# Reshaping a minibinder for a tetratricopeptide repeat protein

The target was a tetratricopeptide repeat protein from Bacteroides stercoris.

Target sequence: MKWFILSFIGVLLWSCQGKTSSGTDGDEQVSVPDTVLAYKYKESGKKKSANGNQHGAIDDYTKAICFNPNYDTAYHNRGVVKAAIGDYNGAISDYNKAIEIIRKYVFRRTWI

Starting minibinder: MEEREILKEIIYTLFKILIAKAEGNPEYARRVKREKERFERTVDSADVEYLERAARYLMRLLKGEGQ

Predicted starting complex, target first:
Amino acid sequence: MKWFILSFIGVLLWSCQGKTSSGTDGDEQVSVPDTVLAYKYKESGKKKSANGNQHGAIDDYTKAICFNPNYDTAYHNRGVVKAAIGDYNGAISDYNKAIEIIRKYVFRRTWI
Amino acid sequence: MEEREILKEIIYTLFKILIAKAEGNPEYARRVKREKERFERTVDSADVEYLERAARYLMRLLKGEGQ
């Protein structure tokens, strides 16, 4: 049972579903409080990365993404930190998402 | 705009990763470096669509090498 004790439920359960009750669903617009929180976490992640705390930066960018799932800058920044620590597959995944969001903005302008 | 700047930064990071992974193949490393230099000379005139295609191409190269 020592692996159960070492695998604290709280440590492994952090995900987008751990964000506060102000979360967004489906195709809904992101609320103004959520975008403010997303920006704050993105800026916090930047400061942590600049201070050498790369895992803390990734966690903060992940929180920013949870509050704003269309935050191309947060995906990009998380990808940069993942690349810096050698997680190239994680970086490429985050870059793909950032590019997908950018393509939506460009596509939306040309059709609307 | 912001989309162009994000795409440019992604492309530069992808080149850095490609060069790092190519250290065991000097001919490929030199080719990647020359492609990066060519990109640097043309990036300011490139539109968003070109930058997006360039980023996707580099990511495809990395997936083929990283797998």
């Amino acid at each position: 049972m020592k692996w159960f004790i070492l695998s604290f439920i709280g440590v492994l359960l952090w995900s987008c579903q751990g964000k506060t009750s102000s979360g967004t669903d489906g195709d809904e617009q992101v609320s103004v409080p959520d975008t403010v929180l997303a920006y704050k976490y993105k800026e916090s992640g930047k400061k942590k990365s600049a201070n050498g705390n790369q895992h803390g930066a990734i966690d903060d960018y992940t929180k920013a993404i949870c509050f704003n799932p269309n935050y191309d800058t947060a995906y990009h920044n998380r990808g940069v930190v993942k690349a810096a620590i050698g997680d190239y597959n994680g970086a490429i995944s985050d870059y793909n998402k950032a590019i997908e969001i950018i393509r939506k903005y460009v596509f939306r302008r040309t059709w609307i | 705009m912001e989309e162009r700047e994000i795409l440019k930064e992604i492309i530069y990071t992808l080149f850095k990763i490609l060069i790092a992974k190519a250290e065991g193949n000097p001919e490929y490393a030199r080719r990647v470096k020359r492609e990066k230099e060519r990109f640097e000379r043309t990036v300011d005139s490139a539109d968003v669509e070109y930058l997006e295609r360039a980023a996707r191409y580099l990511m495809r190269l990395l997936k083929g090498e990283g797998q």

Every structure here, and every verdict on whether binding rose, fell or held, was computed rather than measured.

## Helix 3 and the surface around target I92

We begin with L62A, for which predicted binding to the target rose. In the binder's third helix, L62 had rested against the target's I92, and the much smaller alanine still reached it. Perhaps leucine was more bulk than this spot needed, and alanine, which suits a helix well, offered an easier fit. This variant became the incumbent, the best design so far.

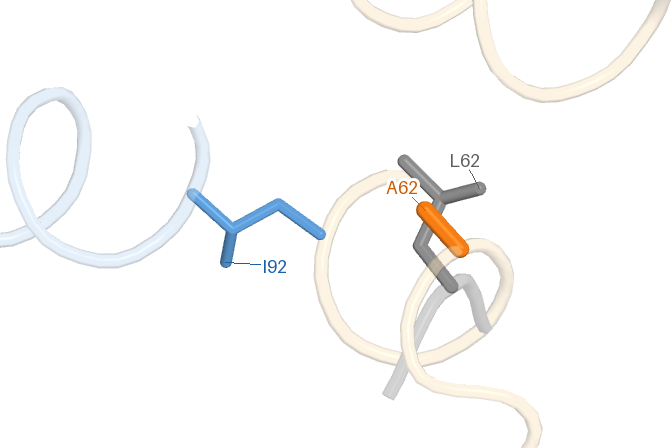
L62A beside target I92, with the old side chain in gray, the new one in orange and target residues in blue. The close-ups each come from a single predicted structure, whose polar contacts are dashed; only those that persist from model to model count as bonds in the text.

For predicted binding, M59V was highly beneficial. One turn earlier in the same helix, methionine had stretched across target I92, Y95, N96 and I99, whereas valine touched only N96. Meanwhile binder A55 came against target I99, binder L7 left it, and binder I6 lost touch with target D72. So a side chain with less reach did better, possibly because it let the helix settle differently on the target. M59V joined L62A in the incumbent.

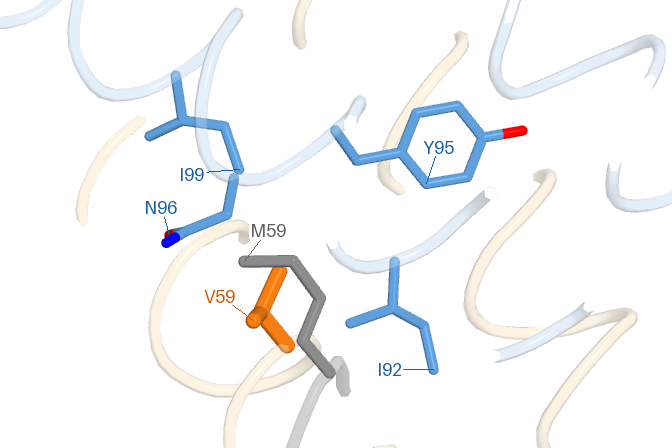
M59V with target I92, Y95, N96 and I99.

## Helix 1 along target H76 and Y95, and the end of helix 3

Applied to the incumbent, I6A disfavored binding in the model. The isoleucine, in the binder's first helix, had lain against target T73, H76 and I102; alanine merely grazed H76 and I102. Notice that this was another move to a smaller side chain, but here it probably uncovered a patch that the nonpolar bulk had been filling. I6 stayed.

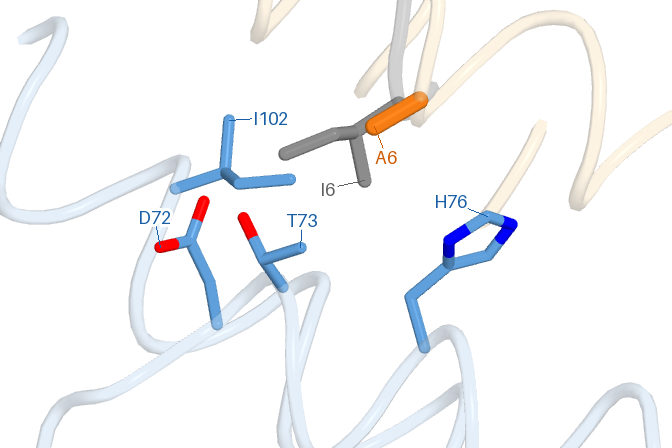
I6A with target D72, T73, H76 and I102.

Next came E9S+L14K, whose predicted binding was far weaker than the incumbent's. Serine, like the glutamate before it, touched and hydrogen-bonded to target H76, and lysine lay against target Y95 as leucine had. Farther away, binder K21 lost target Y88, while binder A62 and K63 both lost target I92. Putting a charge in place of a hydrophobic partner for the tyrosine ring could have unsettled that end of the interface, but this variant alone could not separate the two replacements. Neither was kept.

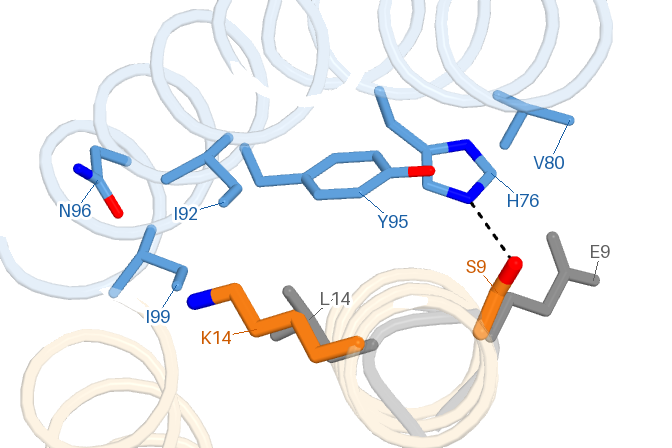
E9S+L14K with target H76, V80, I92, Y95, N96 and I99.

It would seem that T13G+K63R left predicted affinity much higher. In helix 1, threonine had pressed against target Y95, which glycine scarcely brushed. At the end of helix 3, arginine lay against target I92, just as lysine had. Removing the threonine may have made room for the tyrosine, or the longer arginine may have covered the isoleucine better. Since the replacements arrived together, we cannot credit either one. Both went into the incumbent.

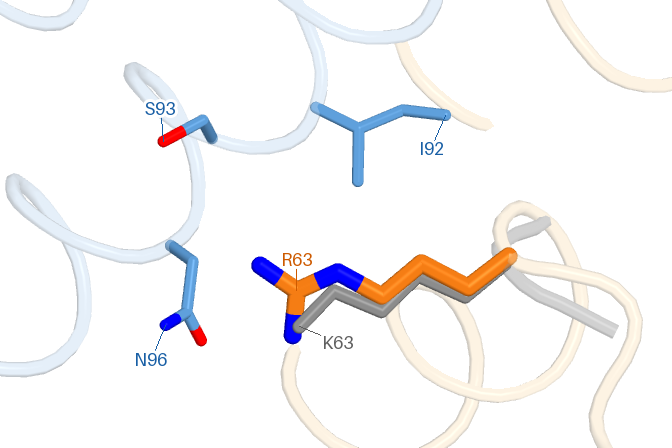
K63R with target I92, S93 and N96.

## The start of helix 1 and positions off the interface

With E3D, binding held steady, according to the model. Near the binder's N-terminus, glutamate had touched target I102 and Y105. The shorter aspartate kept I102, gave up Y105 and brought its negative charge close to that of target D72. Both changes sound unfavorable, yet neither showed in the outcome, perhaps because a helix end can adjust easily. The incumbent retained E3.

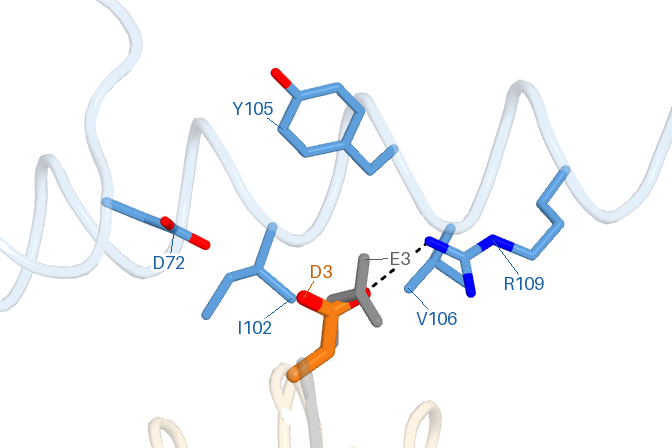
E3D with target D72, I102, Y105, V106 and R109.

As far as predicted binding went, E37A was inconsequential. This position lay in the binder's second helix, where neither glutamate nor alanine made lasting contact with the target. Removing a charge there apparently gave the target little to respond to, and the replacement was not carried forward.

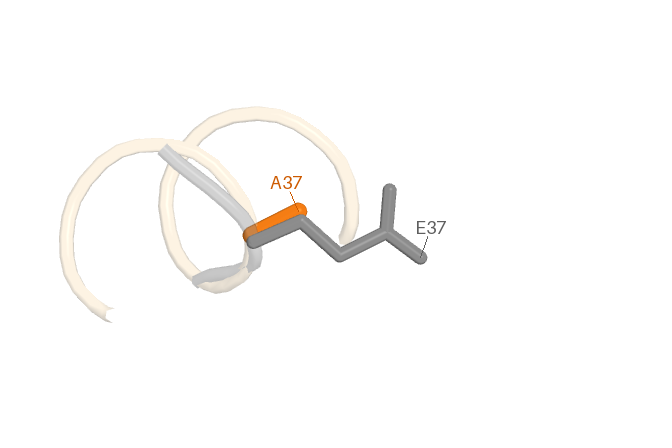
E37A, with no target residue near enough to be drawn.

Made on the same incumbent, K8R was neutral for computed binding. Although binder position 8 belonged to helix 1, neither lysine nor arginine engaged the target consistently from there. The swap also preserved the positive charge, so there was little reason to expect a difference. K8 remained.

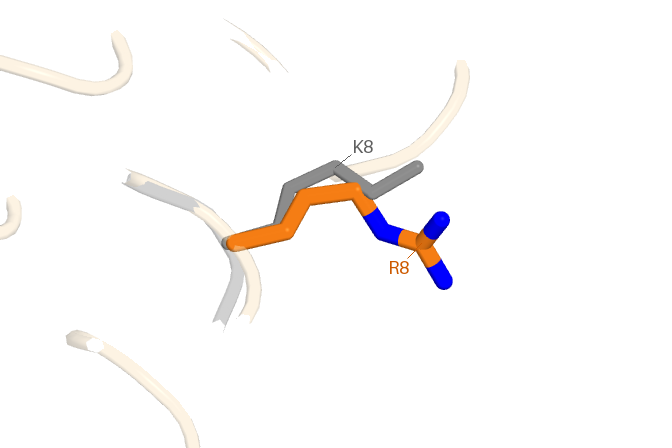
K8R, with no target residue in drawing range.

## Contacts with target H76 and V106

In the I6L variant, predicted binding was on par with the incumbent's. Isoleucine had been touching target H76 and I102; leucine held both and also reached D72. Set this beside the loss with alanine, and the likely lesson is that binder position 6 needed hydrophobic bulk but was indifferent to where the side chain branched. The incumbent kept its isoleucine.

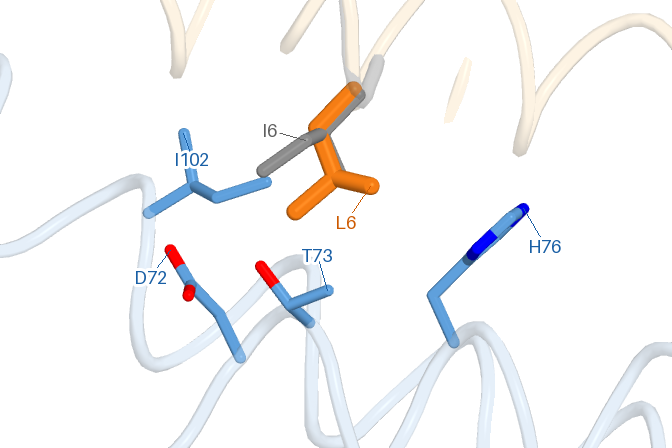
I6L with target D72, T73, H76 and I102.

E9S, on its own, appeared to leave computed affinity where it was. In this incumbent, glutamate touched target H76 without a hydrogen bond. Serine kept the contact and formed such a bond, while binder I17 slipped off target Y95. A hydrogen bond near solvent often just replaces one with water, which may be why nothing was gained. E9S was not adopted, but its result pointed to L14K as the likelier cause of the earlier drop, bearing in mind that the incumbent had changed since then.

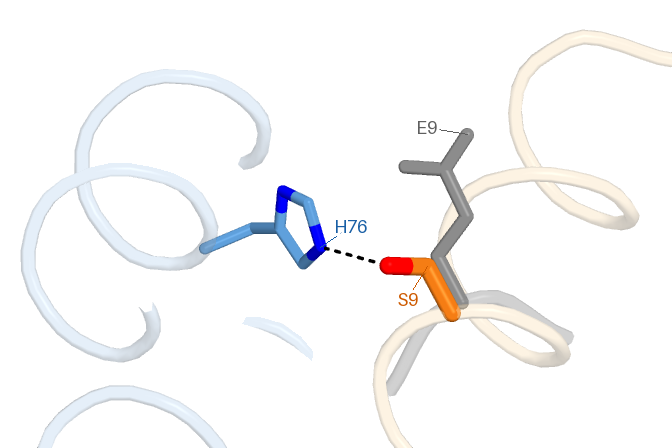
E9S beside target H76.

When V48L was tried, modelled binding held level. Valine, in the binder's third helix, had rested on target V106, and leucine did the same without finding another partner. Either aliphatic side chain seemed sufficient for this small hydrophobic contact, so V48 stayed in place.

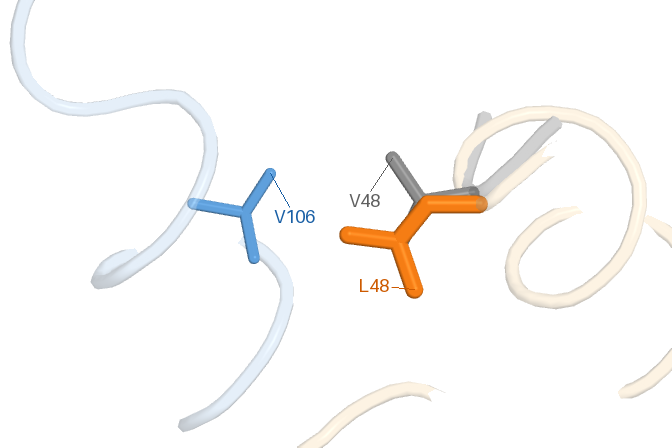
V48L beside target V106.

## Helix 1 at target Y88 and Y95

For binding, K21Q was predicted to make little difference. The binder's lysine had lain against target Y88, presumably through the hydrocarbon part of its side chain. Glutamine lost that contact and only skimmed target I92. It seems that neither the positive charge nor this particular touch on the ring was essential. The incumbent went on with K21.

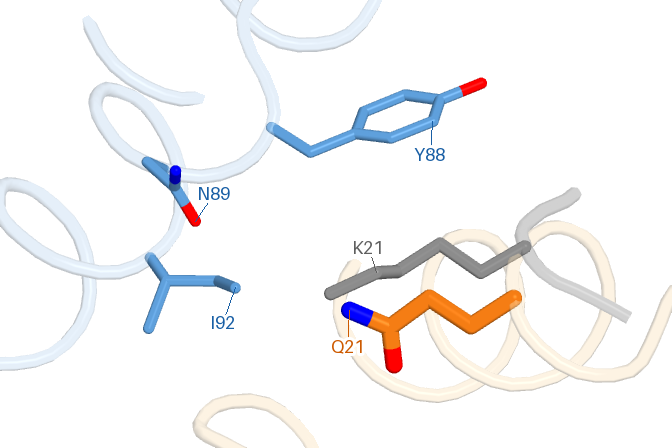
K21Q with target Y88, N89 and I92.

Introduced into the incumbent, L14H strongly disfavored predicted binding. Histidine still lay against target Y95, but binder I17 lost target I92 and binder V59 lost target N96, while binder I6 picked up target D72. Recall that the variant with lysine here also fell sharply and also shed contacts around I92. Both polar side chains touched the tyrosine, so touching was evidently not enough. We can infer that leucine's nonpolar surface and shape helped seat both helices on the target. L14 was retained.

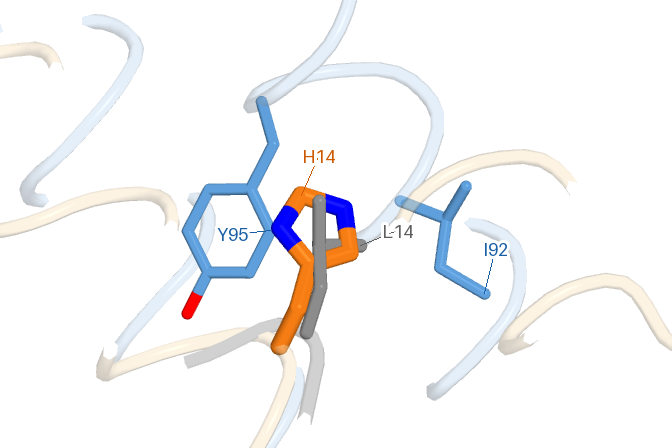
L14H with target I92 and Y95.

As for K21L, its modelled binding was comparable to the incumbent's. Leucine leaned on target Y88 just as lysine had, and a fully hydrophobic side chain brought no evident advantage. With charged, polar and nonpolar residues all faring alike, binder position 21 looked permissive. This replacement was also left behind.

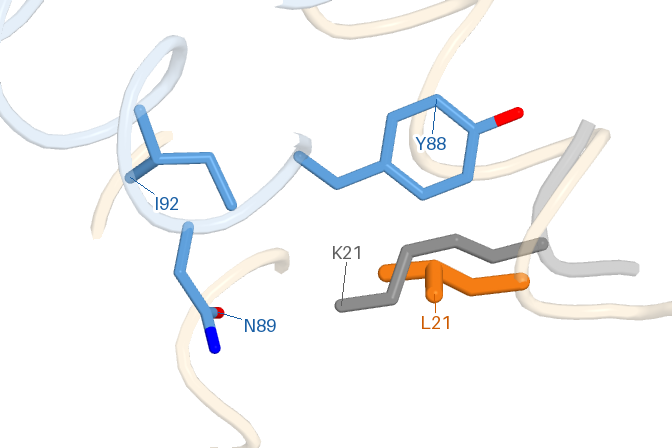
K21L with target Y88, N89 and I92.

## The edges of the interface near target I102 and V106

E49I seemed to leave predicted affinity unchanged. Binder position 49 sat in helix 3, right next to V48, yet neither glutamate nor isoleucine kept up a contact with the target. Extra hydrophobic surface presumably helps only when it has something to cover. E49 stayed.

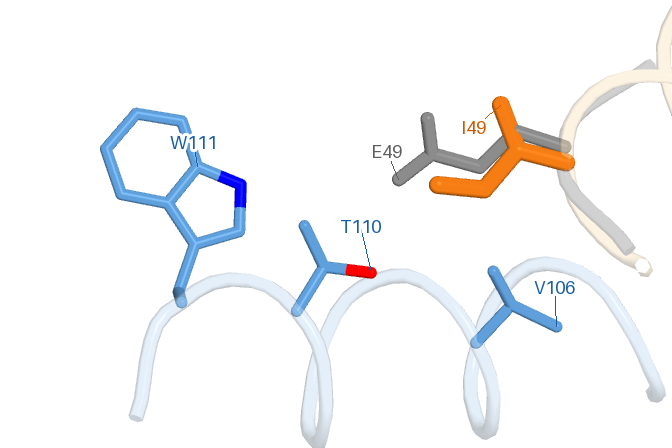
E49I with target V106, T110 and W111.

With E3D+I6L, binding again held steady in the model. Each replacement behaved as it had alone: aspartate kept target I102, lost Y105 and sat near the like charge of D72, while leucine added target D72 to its contacts with H76 and I102. Pairing these neutral replacements revealed no cooperation between them, and the incumbent stood.

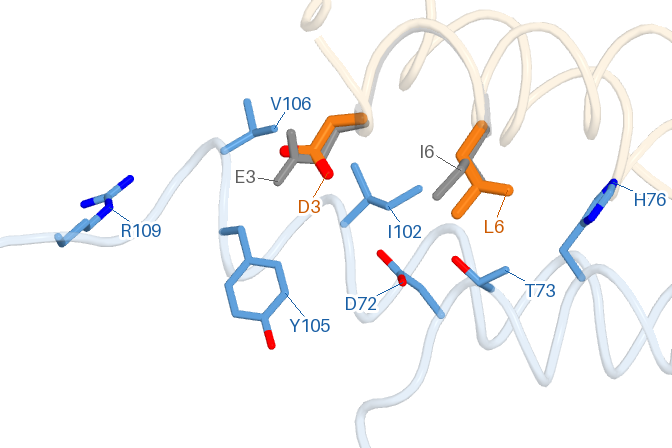
E3D+I6L with target D72, T73, H76, I102, Y105, V106 and R109.

## The interface as a whole

The best design overall was T13G+M59V+L62A+K63R. Its predicted binding was far better than that of the starting design, and its interface was modelled with confidence.

Final minibinder: MEEREILKEIIYGLFKILIAKAEGNPEYARRVKREKERFERTVDSADVEYLERAARYLVRLARGEGQ

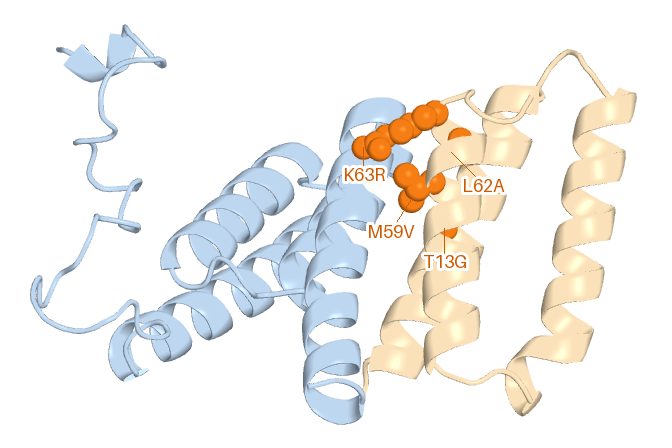
The whole final complex, with the target in pale blue, the binder in pale orange and side chains that differ from the start as orange spheres.

So what did this target want from a binder? The predictions favored a largely hydrophobic face on helix 1, with leucine at position 14 against target Y95 and a bulky aliphatic residue, isoleucine or leucine, at position 6 against target H76 and I102. Binder L7, I10 and I17 completed that face, with I10 covering target H76, Y95 and I99, and I17 reaching target A83, Y88, I92 and Y95, although these positions were never varied.

On helix 3, the predictions favored compact side chains: valine at 59 against target N96 and alanine at 62 against target I92. Glycine at binder position 13 and arginine at 63 were favored as a pair, with their separate contributions unresolved. Binder E52 formed a salt bridge with target R103 in both the starting and final designs, and binder R56 sat near that same positive charge, but neither was tested. Binder positions 3, 9, 21 and 48 tolerated the alternatives tried singly, as did 8, 37 and 49 away from the contact surface.

What the predictions argued against was a polar or charged side chain at binder position 14, shrinking position 6 to alanine, and the longer methionine and leucine at 59 and 62. Above all, they favored matching each side chain to the space available, since an added contact or hydrogen bond did not by itself improve expected binding.